# A minibinder against a hemerythrin-like protein from Cuniculiplasma

The surface covered by the binder lay along a helix near the N-terminus of the target, a hemerythrin-like domain-containing protein from Cuniculiplasma. It extended to a polar helical patch on one side and to aromatic residues near the C-terminus on the other. All structures and outcomes described here were computed, and no affinity was measured.

Target sequence: MDVVEVLMTEHTAIRNISGNLMIDSDSSDFQLFVEYLKKCHIEIEEKVFVPVMKQVYNGENADLIKNIDRIMADHKLLETLATNIIKWKNEENSEILKNRVPMFFRLLQDHNNSEEDSLFTYWKNIESDVKKNTVTEVGNIIESFGLNAYSRVTGISRDFFSYVFR

Starting 87-residue binder: MDKKEVKKLKKIIEKLVKSIYGGEPPESLKKILKILKEFVKTLEKSKENPEEYFEKIFEKYRNHKEPEMIKVGMITYLLIIIIKAEK

Computed backbone of the complex, before any changes:
């Protein structure tokens, strides 16, 4: 298993969860989801995926490197909007939430699609040993976030990860 | 694929669906299981590579507009990971 396989697994889980959070979520469920995005999902992308892509493709594909930086810049926008939504939920401002929560999830979906369509497709060309060496740091980030919290947010059982990471 | 491999895939699918259920009604679970088991039945009749077969299904479902069909996409991707890990 490698970092892109983990990120794709997480993107599928995010799509599954987004429907529920958009329709019927309380503040604590949304807050845990945002903590997962910031401390786990985005952390894996920025600390594991991006450095490997830059190591492999620096000097080889300048447009890809620019595209990586452009797409990763979305993380600050997503984090800011998520933080504001938590604030508006705590203020019980249902009028602004009606518009901003769907906007957040649409932006998140578009961002994840851009990564899959424009960045992850280049992962297939990377040497197998380089790809496999990503799993340890990914595992460390997930463990630091907390395995129980990770499984609760993503719906992915700990048994699945134990099987695949073995 | 032989009957033993088909039975193994169906068992894996049942475990993955239960892990993702997340408090949804039993009827949602039965629908997703039925769809995924039909994919295994179709694969059994074809001579396609199982990984390539489920990759096509994943692409069809990964951004599906219906929330229930997103679960099909998620389970299909997890199944691809398991198939690759067993090589």
């Amino acid at each position: 298993m490698d970092v892109v396989e983990v990120l794709m697994t997480e993107h599928t889980a995010i799509r599954n969860i987004s429907g529920n959070l958009m329709i019927d979520s309380d503040s604590s469920d949304f807050q845990l989801f945002v903590e997962y995005l910031k401390k786990c999902h985005i952390e894996i992308e920025e600390k594991v995926f991006v450095p490997v892509m830059k190591q492999v493709y620096n000097g080889e594909n300048a447009d890809l490197i620019k595209n990586i930086d452009r797409i990763m810049a979305d993380h600050k926008l997503l984090e800011t909007l998520a933080t504001n939504i938590i604030k508006w939920k705590n203020e019980e401002n249902s009028e602004i939430l009606k518009n901003r929560v769907p906007m957040f999830f649409r932006l998140l979906q578009d961002h994840n699609n851009s990564e899959e369509d424009s960045l992850f497709t280049y992962w297939k060309n990377i040497e197998s040993d380089v790809k496999k060496n990503t799993v340890t740091e990914v595992g460390n980030i997930i463990e630091s976030f907390g395995l129980n919290a990770y499984s609760r947010v993503t719906g992915i059982s700990r048994d699945f990860f134990s099987y695949v990471f073995r | 694929m032989d009957k033993k491999e088909v039975k193994k895939l169906k068992k894996i699918i049942e475990k993955l669906v239960k892990s993702i259920y997340g408090g949804e009604p039993p009827e949602s679970l039965k629908k997703i299981l039925k769809i995924l088991k039909e994919f295994v039945k179709t694969l059994e009749k074809s001579k396609e590579n199982p990984e390539e077969y489920f990759e096509k299904i994943f692409e069809k479902y990964r951004n599906h507009k219906e929330p229930e069909m997103i679960k099909v996409g998620m389970i299909t991707y997890l199944l691809i990971i398991i198939i690759k890990a067993e090589k």

Helix 4 of the binder supplied most of the initial contacts, joined by helix 1, helix 3 and the loop after helix 3. Each design was built on and compared with the reference, meaning the best design up to that point, which at first was the starting binder.

## The ends of binder helices 3 and 1

Scoring Arg62Lys suggested far poorer binding to the target. In the reference, Arg62 of binder helix 3 formed salt bridges with target Glu116 and Asp117, and its backbone hydrogen-bonded to target Arg15 despite the like charges nearby. The lysine design could not be placed reliably. Lysine kept the charge, so arginine's longer reach and broad guanidinium group may have mattered.

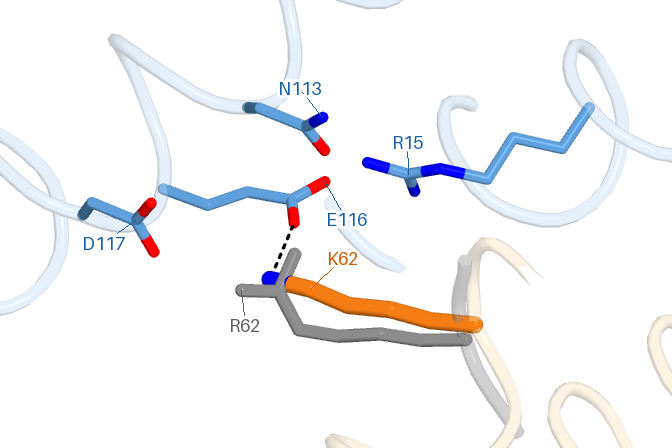
Arg62Lys beside target Arg15, Asn113, Glu116 and Asp117, with the old side chain in gray, the new one in orange and target residues in blue. In every panel, a dashed line is a polar contact in that particular model; some don't hold up in repeat predictions, and the text doesn't count them.

Ile20Lys was predicted to be roughly affinity-neutral and was not retained. Ile20, on binder helix 1, had only grazed target Asn16 and Gly155, and lysine found no lasting partner. Elsewhere, binder Glu86 settled against target Tyr163, while binder Lys71 lost its hydrogen bond to Asn16. The isoleucine had apparently contributed little.

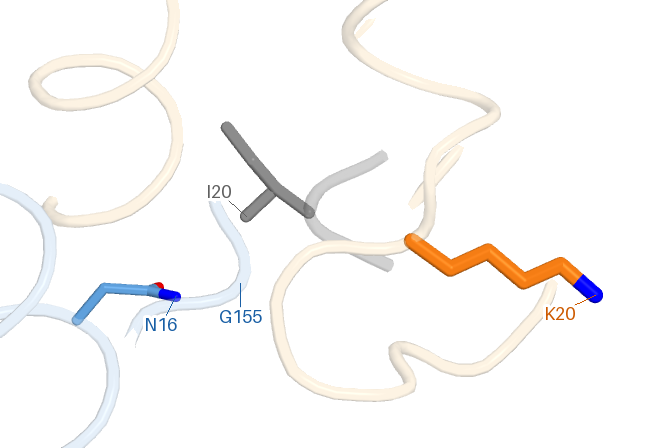
Ile20Lys with target Asn16 and Gly155.

With Arg62Gln in place, the target was predicted to be engaged far worse than by the reference. No dependable binding arrangement emerged. Glutamine can donate hydrogen bonds, but it is shorter than arginine and uncharged, and it could not have replaced the salt bridges to target Glu116 and Asp117.

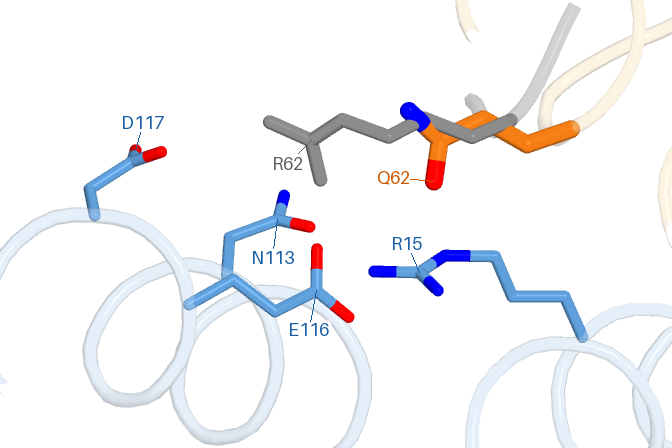
Arg62Gln with target Arg15, Asn113, Glu116 and Asp117.

The Gly23Lys variant's engagement with the target likely remained steady, according to the prediction. Neither residue at this binder loop position held a contact with the target, which probably explained the tolerance. Binder Ile20 moved against target Gly155, while binder Phe58 and Tyr77 lost contact with target Thr12, and binder Met74 with target Asn16. The starting binder remained the reference.

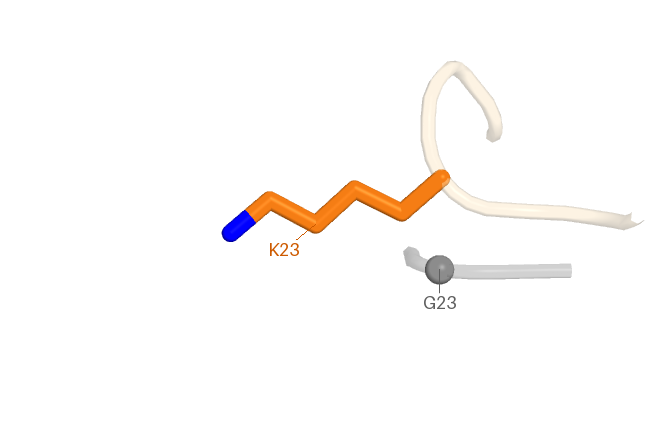
Gly23Lys, with no target residue close enough to be drawn.

## Binder helix 4 and the flanking helices

Scoring Ile81Tyr pointed to much poorer binding. Ile81 of binder helix 4 had nestled among target Met1, Glu5, Phe160 and Val164. Tyrosine kept Met1 and Glu5 and hydrogen-bonded to the Met1 backbone, but left Phe160 and Val164. The binder shifted, losing the contact of its Phe58 with target Thr12 and those of its Lys71 hydrogen bond and Met74 with target Asn16. The ring was probably too large for this site.

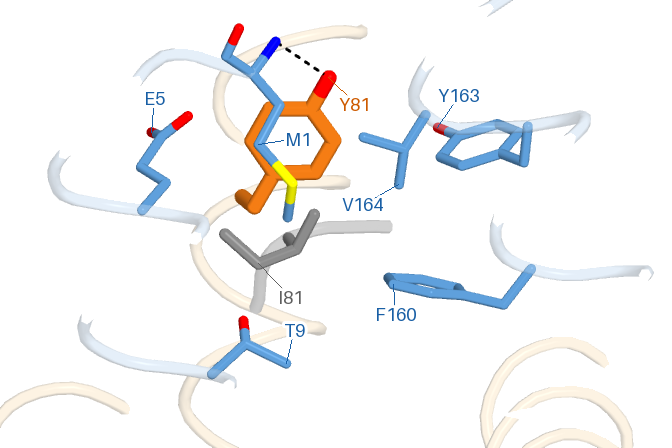
Ile81Tyr among target Met1, Glu5, Thr9, Phe160, Tyr163 and Val164.

Ile20Arg was classed as strongly affinity-reducing in the prediction. The light contacts of binder Ile20 with target Asn16 and Gly155 gave way to a model with no trustworthy placement. Because lysine had been tolerated here, positive charge alone was an unlikely cause. The bulkier guanidinium group may have been harder to accommodate, but the contacts did not settle this.

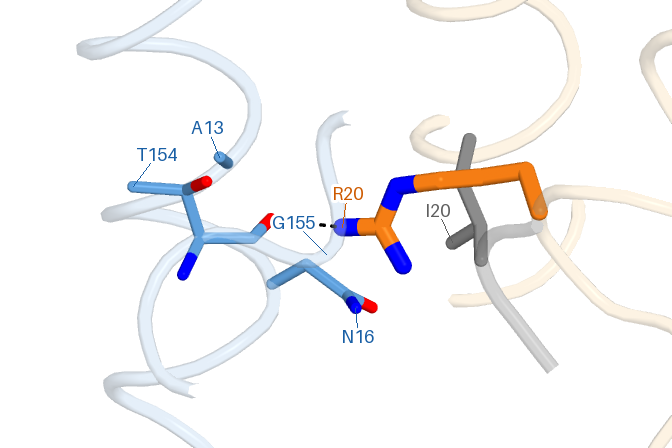
Ile20Arg with target Ala13, Asn16, Thr154 and Gly155.

With Leu16Phe and Ile82Pro together, the modelled engagement was far worse than that of the reference. Binder Leu16 and Ile82 had both rested on target Phe160, and Ile82 also on Tyr163. The variant's position on the target was uncertain. Proline could have disrupted helix 4, and phenylalanine could have crowded the space beside helix 1, but the two effects were not separated.

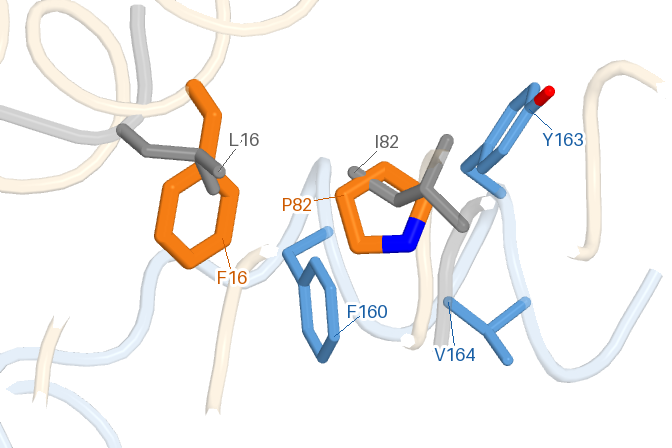
Leu16Phe and Ile82Pro near target Phe160, Tyr163 and Val164, with the variant laid onto the earlier design's pose.

The Arg62Asp variant's predicted engagement faded sharply, and no reliable complex was obtained. The change put a short, negative side chain on the binder where arginine had paired with target Glu116 and Asp117. Attraction to these carboxylates had presumably turned into repulsion.

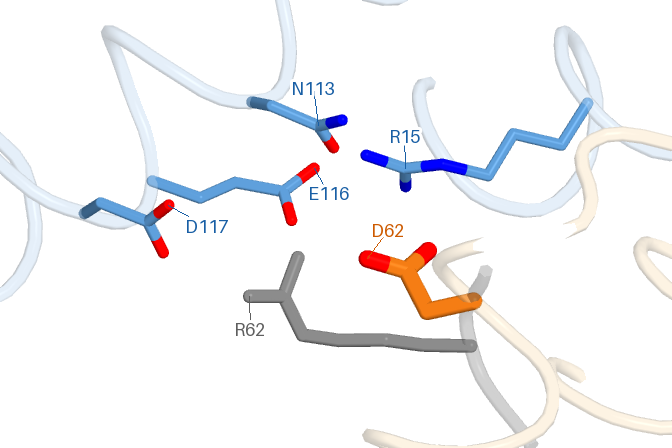
Arg62Asp near target Arg15, Asn113, Glu116 and Asp117, with the variant laid onto the earlier design's pose.

Scoring Tyr77Lys suggested a large loss of binding. The Tyr77 ring on binder helix 4 had lain across target Met8, Thr9 and Thr12, whereas the lysine design had no well-defined docking position. A narrow, flexible, charged side chain was probably a poor cover for this uncharged stretch of the target helix.

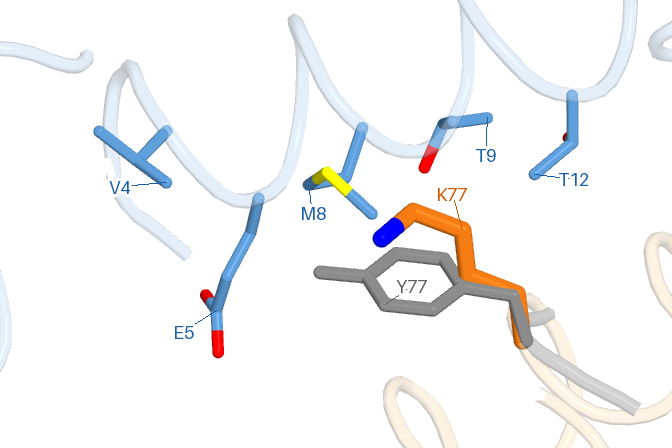
Tyr77Lys near target Val4, Glu5, Met8, Thr9 and Thr12, with the variant laid onto the earlier design's pose.

The pair Arg62Tyr and Ala85Val was computed to be strongly affinity-reducing. Binder Ala85, on helix 4, had made no persistent target contact, and the variant could not be positioned with confidence. Removing the Arg62 salt bridges to target Glu116 and Asp117 was a plausible cause, given the earlier changes there, although a contribution from the valine could not be excluded.

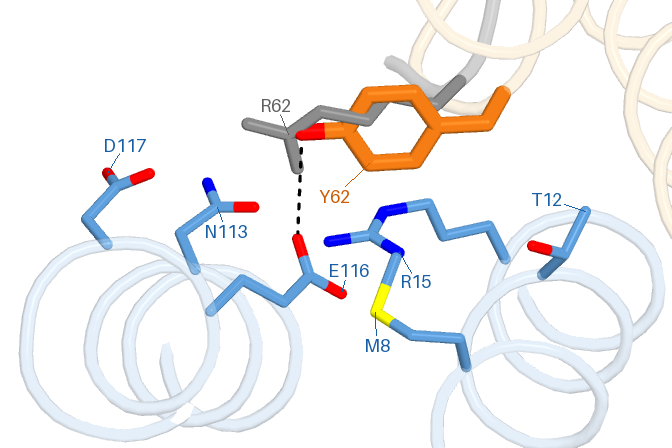
Arg62Tyr with target Met8, Thr12, Arg15, Asn113, Glu116 and Asp117.

With Met74Tyr in place, the target was expected to be engaged worse than by the reference. Met74 of binder helix 4 had covered target Thr12, Ala13 and Asn16. Tyrosine instead lay against Met8, Thr12, Arg15 and Glu116, hydrogen-bonding to the last two. Binder Tyr21 and Glu86 gained contacts with target Asn16 and Tyr163, respectively. However, hydrogen bonds were lost from the binder's Arg62 backbone to target Arg15, from its Asn63 to Gln109, and from its Lys71 to Asn16. The ring may have intruded on an existing polar network.

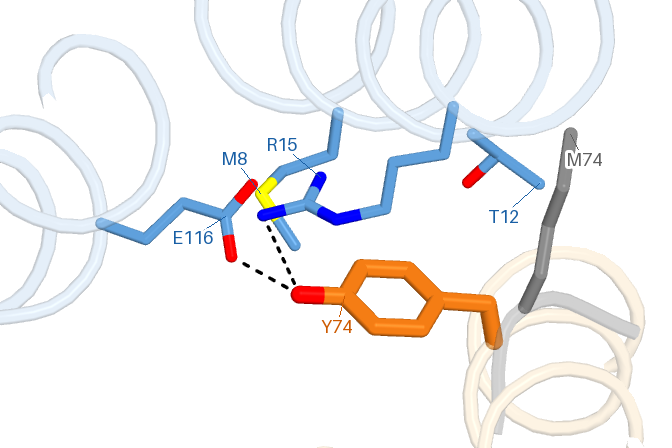
Met74Tyr with target Met8, Thr12, Arg15 and Glu116, with the old binder laid onto the new pose.

## Around target Gly155 and Phe160

The Leu78Gln variant's engagement with the target likely intensified, by the prediction, and it became the reference. Glutamine on binder helix 4 lay against target Thr9 and Phe160, as leucine had. Binder Ile12 gained contact with target Tyr163, while binder Arg62 lost its backbone bond to Arg15 and its salt bridge to Asp117, and binder Asn63 its bond to Gln109. A slender polar side chain may have suited a site between a hydroxyl group and an aromatic ring, but the contacts did not clearly explain the gain.

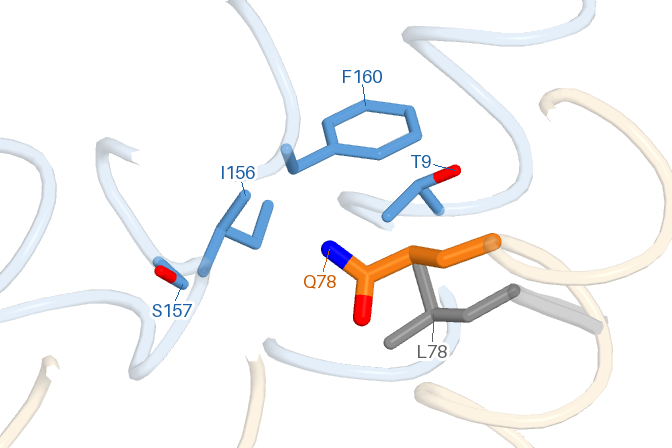
Leu78Gln with target Thr9, Ile156, Ser157 and Phe160.

Scoring Ile20Asn suggested better binding, and this change was carried forward alongside Gln78. In the reference, binder Ile20 leaned on target Gly155, whereas asparagine brushed Gly155, Ile156 and Ser157. Binder Arg62 regained its salt bridge to target Asp117, and binder Asn63 and Met74 picked up a hydrogen bond to Asn113 and a contact with Asn16, respectively. Contacts lapsed between binder Ile12 and target Tyr163, Leu16 and Phe160, and Gln78 and Thr9. A short amide plausibly suited this target loop better than isoleucine or the long lysine and arginine.

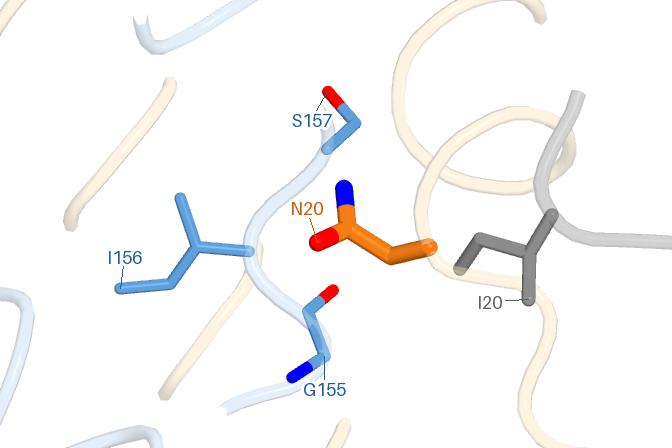
Ile20Asn with target Gly155, Ile156 and Ser157, with the old binder laid onto the new pose.

Gln78Tyr was predicted to be strongly affinity-reducing. Binder Gln78 had touched target Phe160, and tyrosine touched both Phe160 and Thr9. Hydrogen bonds also appeared from binder Asn20 to the target Ser157 backbone and from binder Lys71 to target Asn16. These added contacts did not account for the outcome. The rigid ring may have strained a space that accepted the smaller leucine and glutamine.

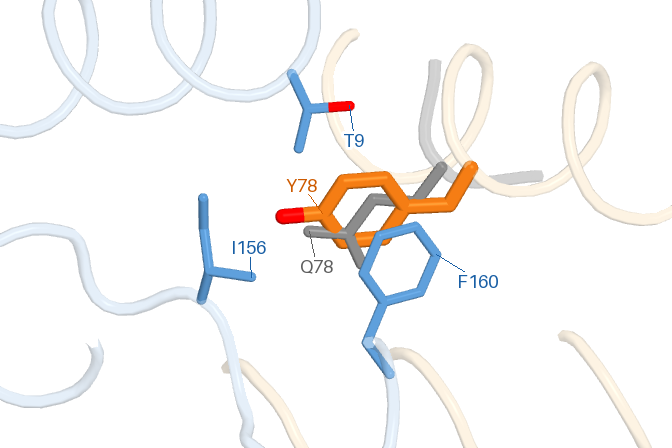
Gln78Tyr with target Thr9, Ile156 and Phe160.

With Leu16Ile in place, the modelled engagement was worse than that of the reference. Leu16 on binder helix 1 had been in slight contact with target Phe160, and isoleucine held no stable contact. Moving the branch closer to the backbone may have drawn the side chain away from the ring, although the contact lost was a marginal one.

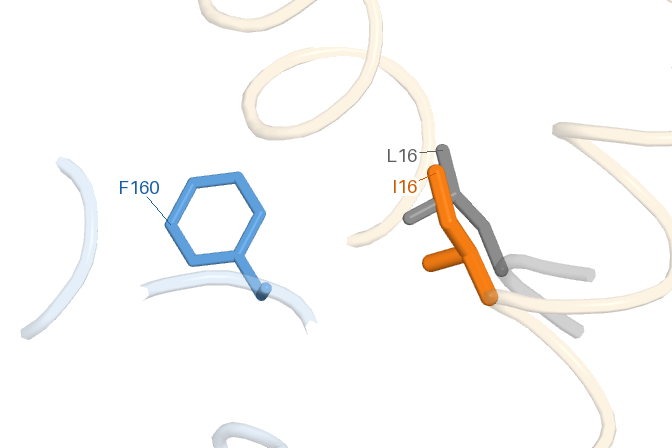
Leu16Ile beside target Phe160.

## The acidic and aromatic ends of the interface

The Arg62His variant's engagement was predicted to fade markedly. Histidine only skimmed target Thr12, Arg15 and Glu116, without arginine's salt bridges to Glu116 and Asp117 or the backbone bond to Arg15. Binder Ser19 and Glu24 gained hydrogen bonds to target Ser157 and Asn16, respectively, and binder Asn63 met Arg15, while binder Met74 left Asn16. Short and mostly uncharged, histidine seemed unable to serve the acidic pair.

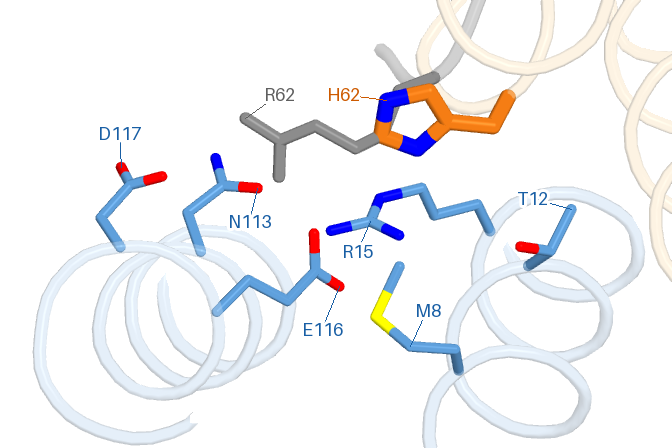
Arg62His with target Met8, Thr12, Arg15, Asn113, Glu116 and Asp117.

Scoring Glu86Gln suggested poorer binding. Both residues, at the end of binder helix 4, made only glancing contact with target Tyr163. Binder Ile12, Lys15 and Leu16 gained contacts with target Tyr163, Asp159 and Phe160, respectively. At the other end, binder Arg62 lost its salt bridge to target Asp117, Asn63 its bond to Asn113, and Met74 its contact with Asn16. That exchange may have been unfavorable, but the local contacts did not show why removing the charge mattered.

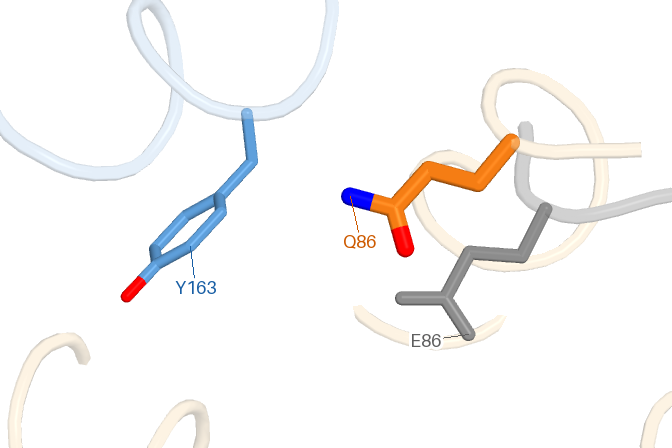
Glu86Gln beside target Tyr163.

The pair Tyr61Phe and Ile81Val was computed to be affinity-enhancing and became the reference. Position 61 on binder helix 3 had no steady target partner with either ring. Val81 kept isoleucine's contacts with target Glu5, Phe160 and Val164 but no longer reached Met1. Binder Ile12 gained target Tyr163, and binder Lys15 and Leu16 gained Asp159, while binder Met74 lost Asn16. The smaller valine may have let helix 1 settle closer, consistent with the poor result for tyrosine at 81, but neither change was tested alone.

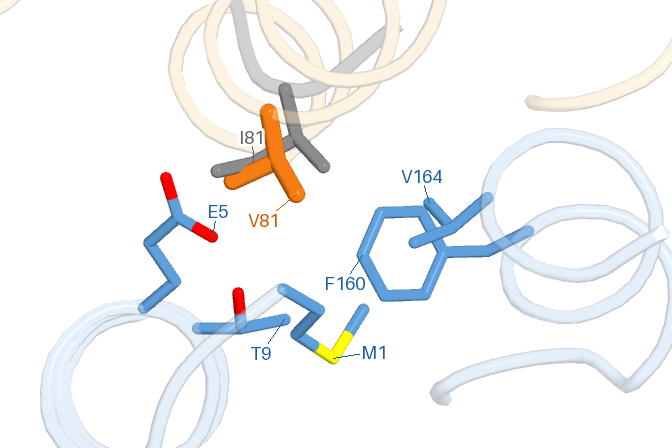
Ile81Val with target Met1, Glu5, Thr9, Phe160 and Val164.

## The complete interface

The best design overall carried Ile20Asn, Tyr61Phe, Leu78Gln and Ile81Val, and was predicted to bind far better than the starting binder.

Its sequence: MDKKEVKKLKKIIEKLVKSNYGGEPPESLKKILKILKEFVKTLEKSKENPEEYFEKIFEKFRNHKEPEMIKVGMITYQLIVIIKAEK

In its confidently modelled complex, binder helix 1 engaged the target's C-terminal region more fully. Binder Asn20 hydrogen-bonded to the side chain and backbone of target Ser157, binder Ser19 bonded to Ser157 and Asp159, and binder Lys15 formed a salt bridge with Asp159.

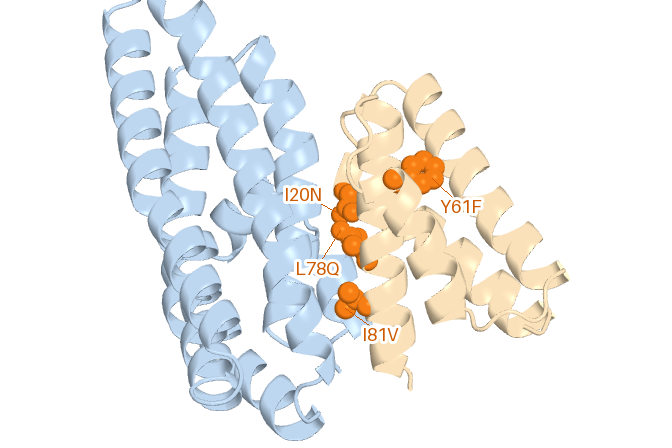
The whole final complex, with the target in pale blue, the binder in pale orange and side chains that differ from the start as orange spheres.

At the target's acidic pair, Glu116 and Asp117, the predictions favored arginine at binder position 62, and every replacement tried, even lysine, fared far worse. Along the target's N-terminal helix, they favored Tyr77 over lysine and the flexible Met74 over tyrosine. Binder Phe58, Asn63, Ile70, Lys71 and Lys84 also contributed contacts but were never varied.

Around target Phe160, the predictions favored side chains of modest size: glutamine at binder position 78, leucine rather than isoleucine at 16, and a small aliphatic residue at 81, where valine was tested only together with Phe61. They also favored a short amide at 20, facing target Ser157, and retention of Glu86. They argued against tyrosine at 74, 78 or 81, arginine at 20, and the combination of Phe16 with Pro82, even where a larger side chain offered new contacts.